# Reading the interface between a minibinder and Imm1

The binder covers a stretch of β-sheet and its bordering loops on Imm1, an immunity protein from Intrasporangiaceae. The strands expose several hydrophobic side chains, while the loops carry many acidic ones. The 66-residue minibinder meets this surface with its third and fourth helices.

Target sequence: MGETWSMLDDERTLDGTEAAALVSAHVDGGRLTTYFQSDRGRLLTVVSNGVRAMVVLMDGAGDAGEHAVSPGAAGSSDGYVLENGQVDTYEDSDTIPLADAVAAVRSIIDDGGPPSGASWSVDR

Starting binder: MEIEEIFEEILEDMTIEKLKELAEENPEAFLEFFQRYWQEIAKNLTQEEMDDVMPIYIRVRRERRR

Every structure and binding outcome here is a computational prediction, and none has been measured. Each variant is built on and compared with the reference, meaning the best design so far. Its mutations carry forward only if it becomes the new reference.

## Helices 3 and 4 across the sheet

Q: Binder Gln39 grazes target Gly41, Gln47 touches target Asp9, and Asp51 sits beside the like-charged target Glu83. Do Q39D, Q47R and D51K make the association less stable?

A: Yes, it is predicted to be far less stable. Arg47 forms salt bridges with target Asp9 and Glu83 but approaches target Arg31. Lys51 still touches Glu83, while helix 3 loses contacts. Repulsion and looser packing may outweigh the new charge pairs.

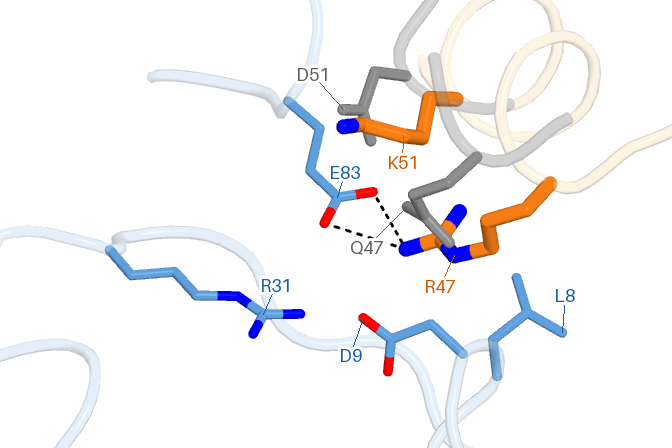
Q47R and D51K near target Asp9, Arg31 and Glu83, with old side chains gray, new ones orange and target residues blue. These views use one predicted model apiece and draw its polar contacts as dashes; the text follows the consensus of the predictions, so the two can differ.

Q: Binder Gln35 lies against target Met58 and the Gly62–Ala64 loop, while Arg61 engages target Val56, Ala64 and Asp123. Would Q35H with R61K hurt the binder's grip?

A: Yes, predicted binding weakens greatly. His35 loses target Met58 and Asp63. Lys61 keeps the Asp123 salt bridge but loses Val56 and the hydrogen bond to Ala64's backbone, suggesting that arginine supplies more than charge.

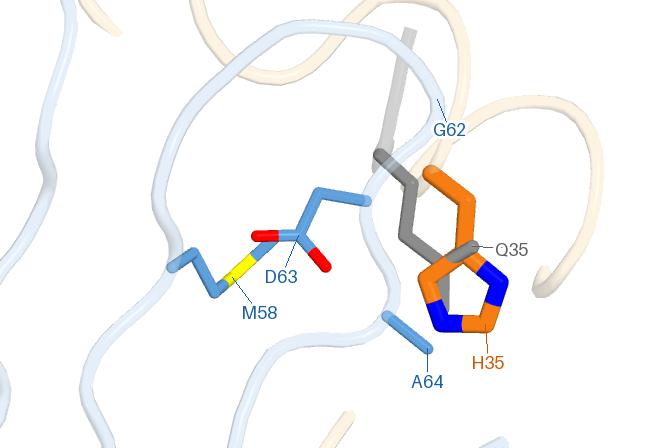
Q35H beside target Met58, Gly62, Asp63 and Ala64.

Q: Binder Ile56 just reaches target Gln86, and Arg65 skims target His67, Asp94 and Asp123. How would you rate I56N with R65E?

A: Harmful, by prediction. Asn56 makes no lasting contact, and Glu65 brings negative charge near both aspartates, which probably repel it.

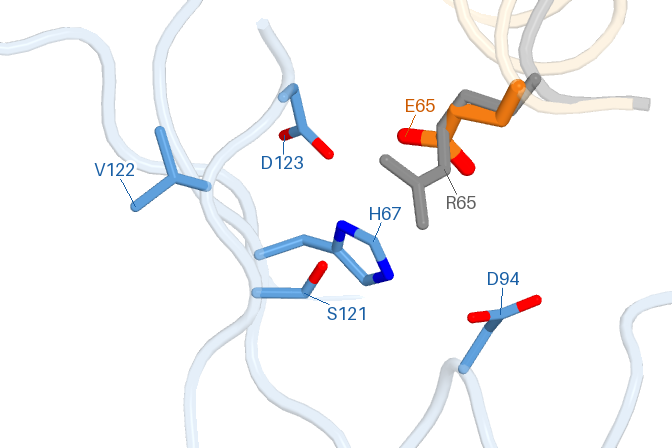
R65E near target His67, Asp94 and Asp123.

Q: Binder Phe34 rests on target Leu43, and Gln47 on target Asp9. Were the binder to carry F34L and Q47M, how would it fare?

A: It is predicted to do worse than the reference. Met47 adds target Tyr35 and a backbone hydrogen bond to Asp9, but Leu34 has no stable partner. Leucine may be too short to replace the ring.

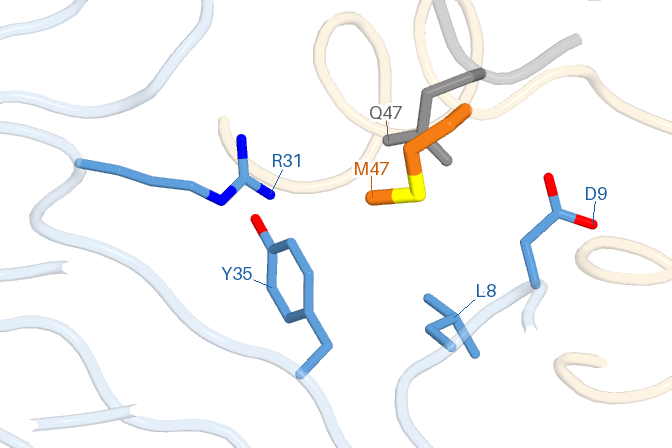
Q47M among target Leu8, Asp9, Arg31 and Tyr35.

Q: Binder Phe34 touches target Leu43, Asp52 brushes target Asn84, and Ile58 meets target Tyr35 and Leu82. Do F34Y, D52E and I58D destabilize the association?

A: Yes, severely in the prediction, which cannot place the binder reliably. Burying aspartate on a hydrophobic patch is a plausible cause, though no mutation is isolated.

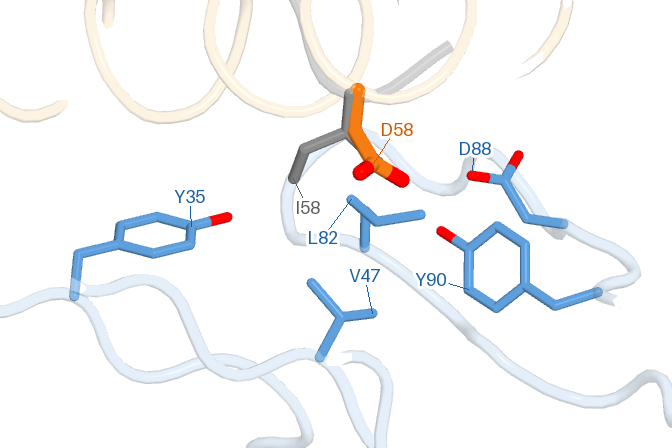
I58D laid onto the reference pose, near target Tyr35, Val47 and Leu82.

## The glycine loop and the neighboring strands

Q: Binder Gln35 meets the target's Gly62 loop, Trp38 spans target Leu8, Gln37 and Gly41–Leu43, and Gln47 touches target Asp9. Would Q35V, W38F and Q47Y hurt the grip?

A: No, predicted binding improves, and this variant becomes the reference. Val35 keeps the backbone hydrogen bond with target Gly62 and adds one with Ala61. Phe38 trades target Gly41 and Arg42 for Met58, which binder Phe34 now also reaches, and Tyr47 stays against Asp9. A snugger hydrophobic fit may explain the gain, but the credit belongs to the set.

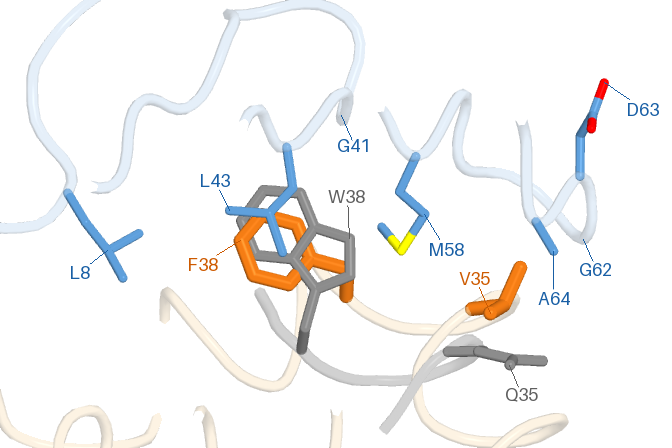
Q35V and W38F with target Leu8, Leu43, Met58 and Gly62.

Q: Binder Phe34 contacts target Leu43 and Met58, Tyr47 touches target Asp9, and Arg61 bonds to target Asp123 and the Ala64 and Glu66 backbone. How would you rate F34L, Y47L and R61Q?

A: Very harmful, the model suggests, and no dependable binding position emerges. Glutamine cannot form arginine's salt bridge, and removing aromatic rings may add to the cost.

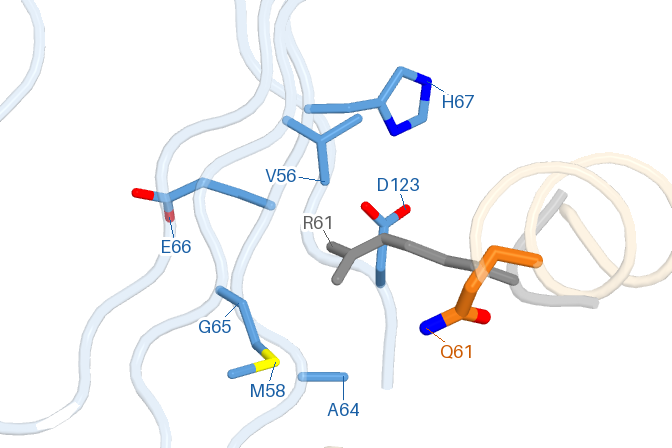
R61Q laid onto the reference pose, near target Ala64, Glu66 and Asp123.

Q: Binder Phe34 covers target Leu43 and Met58, and Pro55 touches target Leu82 and Asn84. How would a binder carrying F34W and P55A fare?

A: It is expected to be on par with the reference, which stays. Trp34 keeps both partners and Ala55 keeps Leu82. Another aromatic at 34 and a small residue at 55 seem tolerable together.

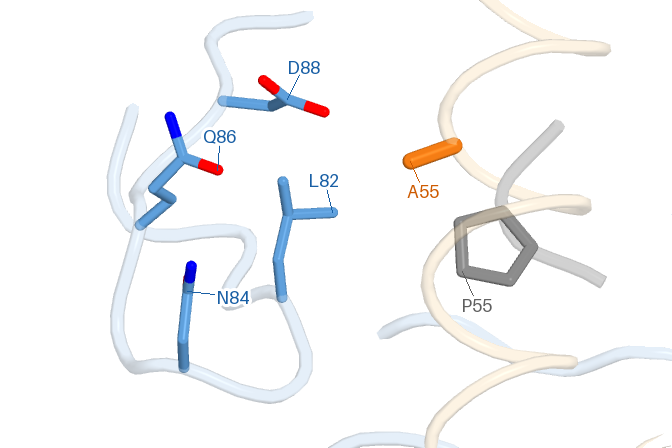
P55A beside target Leu82, Asn84 and Gln86.

Q: Binder Met54 touches target Leu8, Tyr35 and Leu43, while Pro55 and Ile58 share target Leu82. Do M54F, P55I and I58T make the association less stable?

A: Yes, computed stability falls sharply. The binder shifts, with Phe54 reaching target Thr45, Val47 and Val56, and Ile55 reaching target Gln86 and Asp88. Thr58 only grazes the target. Added bulk may displace helix 4 just as a hydrophobic anchor is removed.

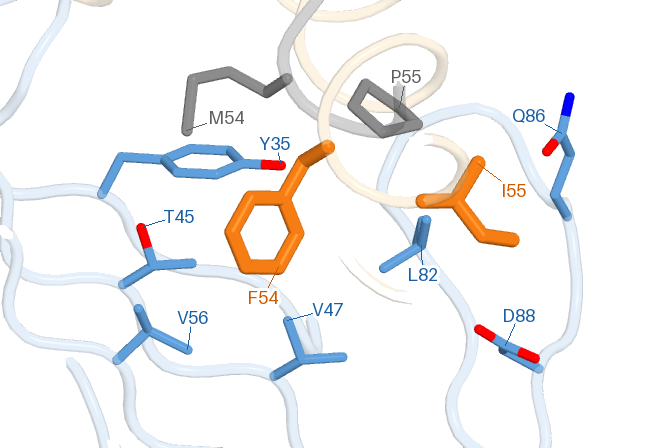
M54F and P55I among target Tyr35, Val47, Val56 and Leu82.

Q: Binder Val35 sits against the target's Gly62 loop, Gln39 against target Gly41, and Met50 against target Leu8. Would V35E, Q39N and M50F hurt the grip?

A: Yes, modelled binding is much weaker, and the placement is too uncertain to read contacts. One possibility is that target Asp63 repels Glu35.

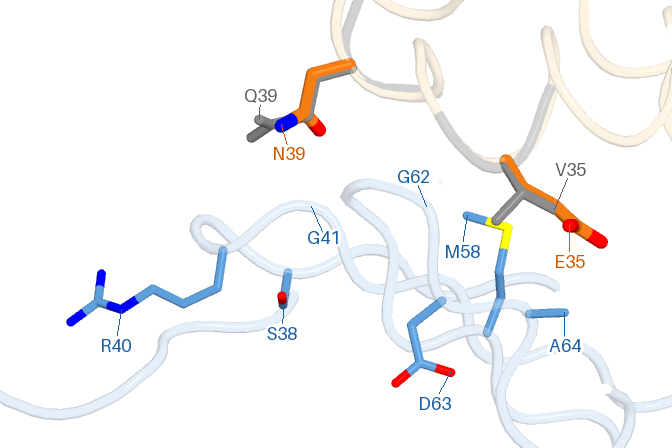
V35E and Q39N laid onto the reference pose, near target Gly41, Met58 and Asp63.

## The rim and the center of the interface

Q: Binder Met14 lies in a loop with no lasting target contact, while Arg62 touches target Tyr90 and forms a salt bridge with Asp94. How would you rate M14I with R62A?

A: Beneficial, by prediction, and this becomes the reference. Ile14 remains uninvolved, and Ala62 keeps Tyr90 without the salt bridge. Binder Arg36 gains target Gly62, and Pro55 regains a backbone hydrogen bond to target Gln86, although Arg65 loses polar contacts. The helices may settle better, but the contacts do not clearly explain the gain.

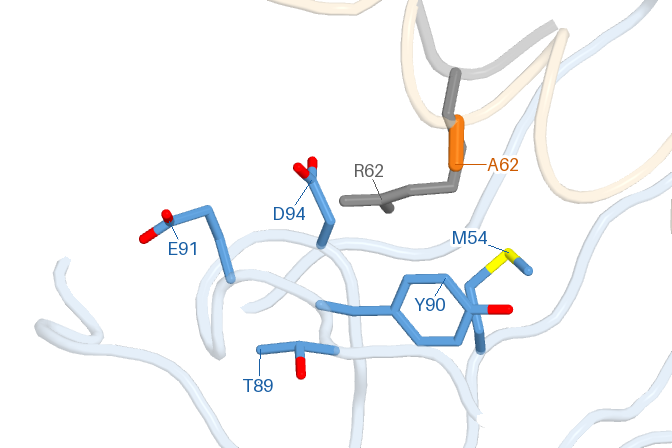
R62A near target Tyr90 and Asp94.

Q: Binder Val35 pairs its backbone with target Ala61 and Gly62, while Arg59 engages target Gln86, Val87 and Asp88. Were the binder to carry V35T and R59L, how would it fare?

A: Far worse than the reference, in the model. Thr35 loses the backbone pairing despite its valine-like shape. Leu59 gives up the Val87 hydrogen bond and Asp88 salt bridge. Either loss could matter.

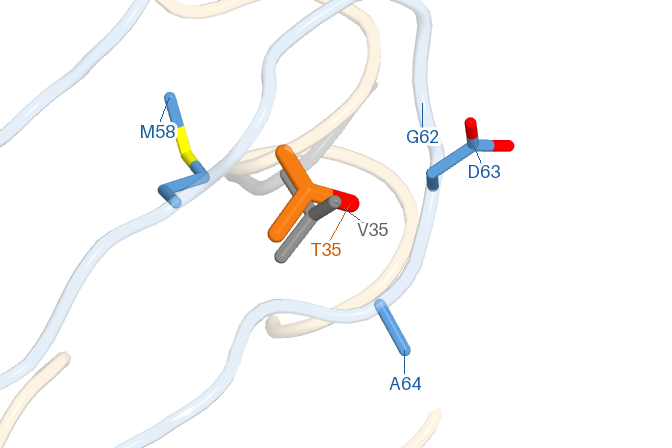
V35T beside target Met58 and Gly62–Ala64.

Q: Binder Phe38 nestles among target Leu8, Gln37, Leu43 and Met58. Pro55 meets target Leu82, Asn84 and Gln86, and Ala62 touches target Tyr90. Do F38W, P55F and A62R destabilize the association?

A: Yes, by a large predicted margin. Trp38 exchanges Met58 for target Gly41 and Arg42, Phe55 reaches target Val47 and Tyr80, and Arg62 bonds to the backbone of target Thr89. The binder moves, breaking Val35's backbone pairing. Since Trp38 and Arg62 both occur in the starting design, bulky Phe55 is a likely source of the shift.

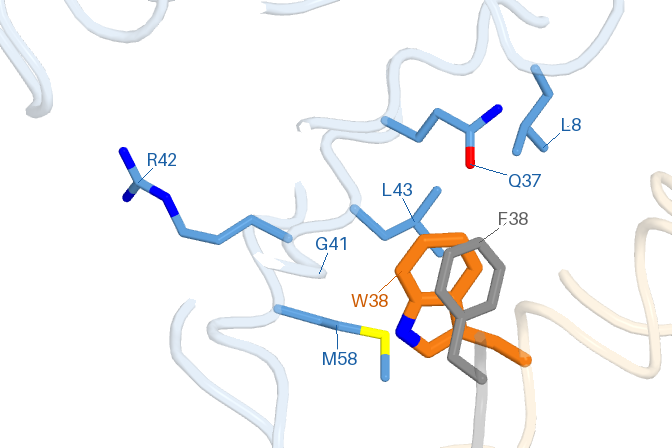
F38W among target Leu8, Gln37, Leu43 and Met58.

Q: Binder Ile58 covers target Tyr35, Thr45, Val47 and Leu82, Arg61 pairs with target Asp123, and Arg65 leans on target His67. Would I58K, R61M and R65Q hurt the grip?

A: Yes, expected binding drops steeply, with no trustworthy docked arrangement. The variant probably suffers from adding charge at a hydrophobic patch while removing it beside an acidic one.

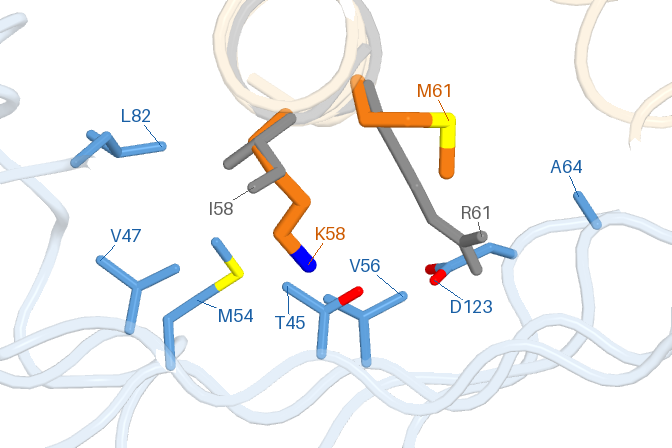
R61M and I58K laid onto the reference pose, near target Val47, Leu82 and Asp123.

Q: Binder Val35 holds the target's Gly62 loop, while Phe38 and Ile58 cover the patches around target Leu43 and Leu82. How would you rate V35S, F38M and I58V?

A: Very harmful, as computed. Ser35 retains only Gly62, Met38 only Leu43, and Val58 only target Val47 and Leu82. Smaller or more flexible side chains apparently leave these surfaces underfilled.

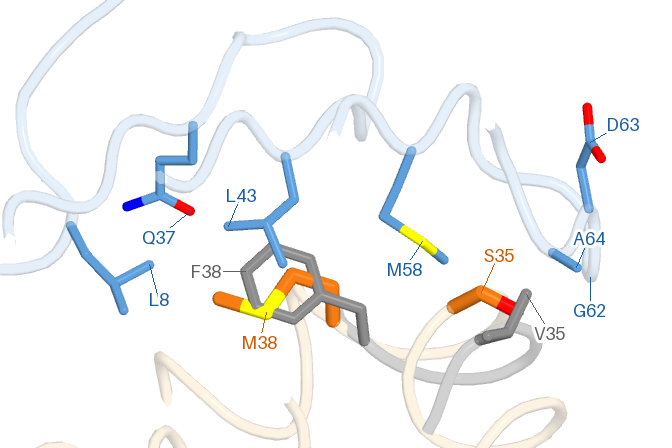
V35S and F38M with target Leu8, Leu43, Met58 and Gly62.

Q: Binder Phe38 and Met54 share target Leu8 and Leu43, and Asp51 adjoins target Glu83. How would a binder carrying F38P, D51E and M54A fare?

A: It is predicted to fall far below the reference, and its position is unresolved. Proline may distort helix 3, and losing two large hydrophobic side chains probably hollows out the interface.

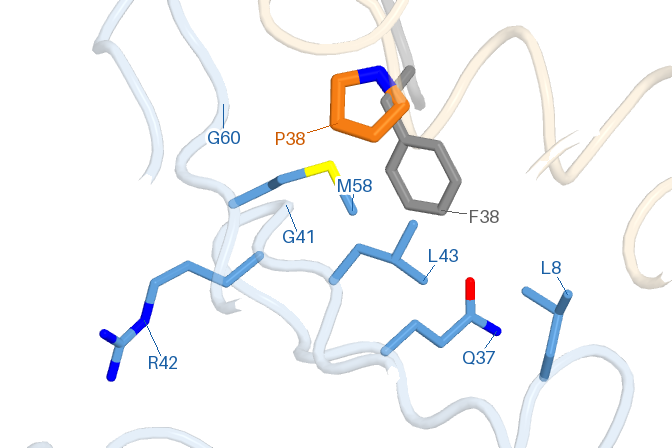
F38P laid onto the reference pose, near target Leu8, Gln37, Leu43 and Met58.

Q: Binder Tyr57 lies against target Leu43 and Met58, and Arg65 against target His67. Do Y57H and R65I make the association less stable?

A: Yes, much less stable in the model. His57 scarcely reaches either partner, while Ile65 touches target His67 and Asp94. Helix 3 also loses contacts, so Tyr57 may help support the packing shared by both helices.

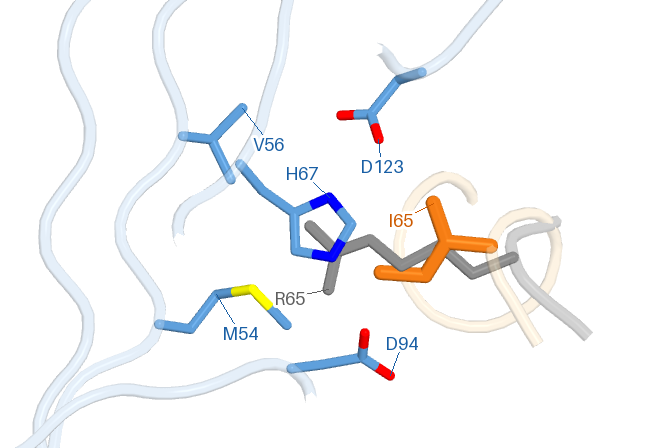
R65I near target His67, Asp94 and Asp123.

## The whole interface

The best design carries M14I, Q35V, W38F, Q47Y and R62A. It is predicted to bind far better than the start, with a confidently modelled interface.

Final binder: MEIEEIFEEILEDITIEKLKELAEENPEAFLEFFVRYFQEIAKNLTYEEMDDVMPIYIRVRAERRR

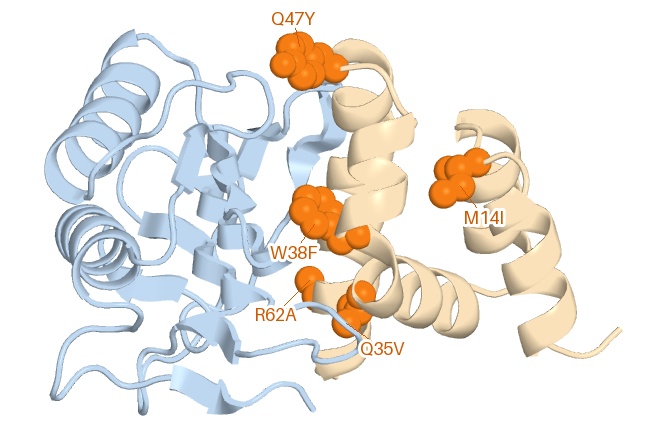
The final complex, with the target pale blue, the binder pale orange and side chains that differ from the start as orange spheres.

Because the mutations come in groups, preferences at single positions are inferences. The predictions favor a hydrophobic center, with aromatics at binder positions 34 and 57 and phenylalanine at 38 over target Leu43 and Met58. Binder Met54 and Ile58 extend that cover toward target Tyr35 and Leu82. Valine at binder position 35 suits backbone pairing with the target's glycine loop.

At the rim, the predictions favor binder Arg59 and Arg61 facing target Asp88 and Asp123, with small residues at 55 and 62. They disfavor charged or smaller side chains at 58, bulk at 55, proline at 38, and acidic residues at 35 or 65, beside the target's own aspartates.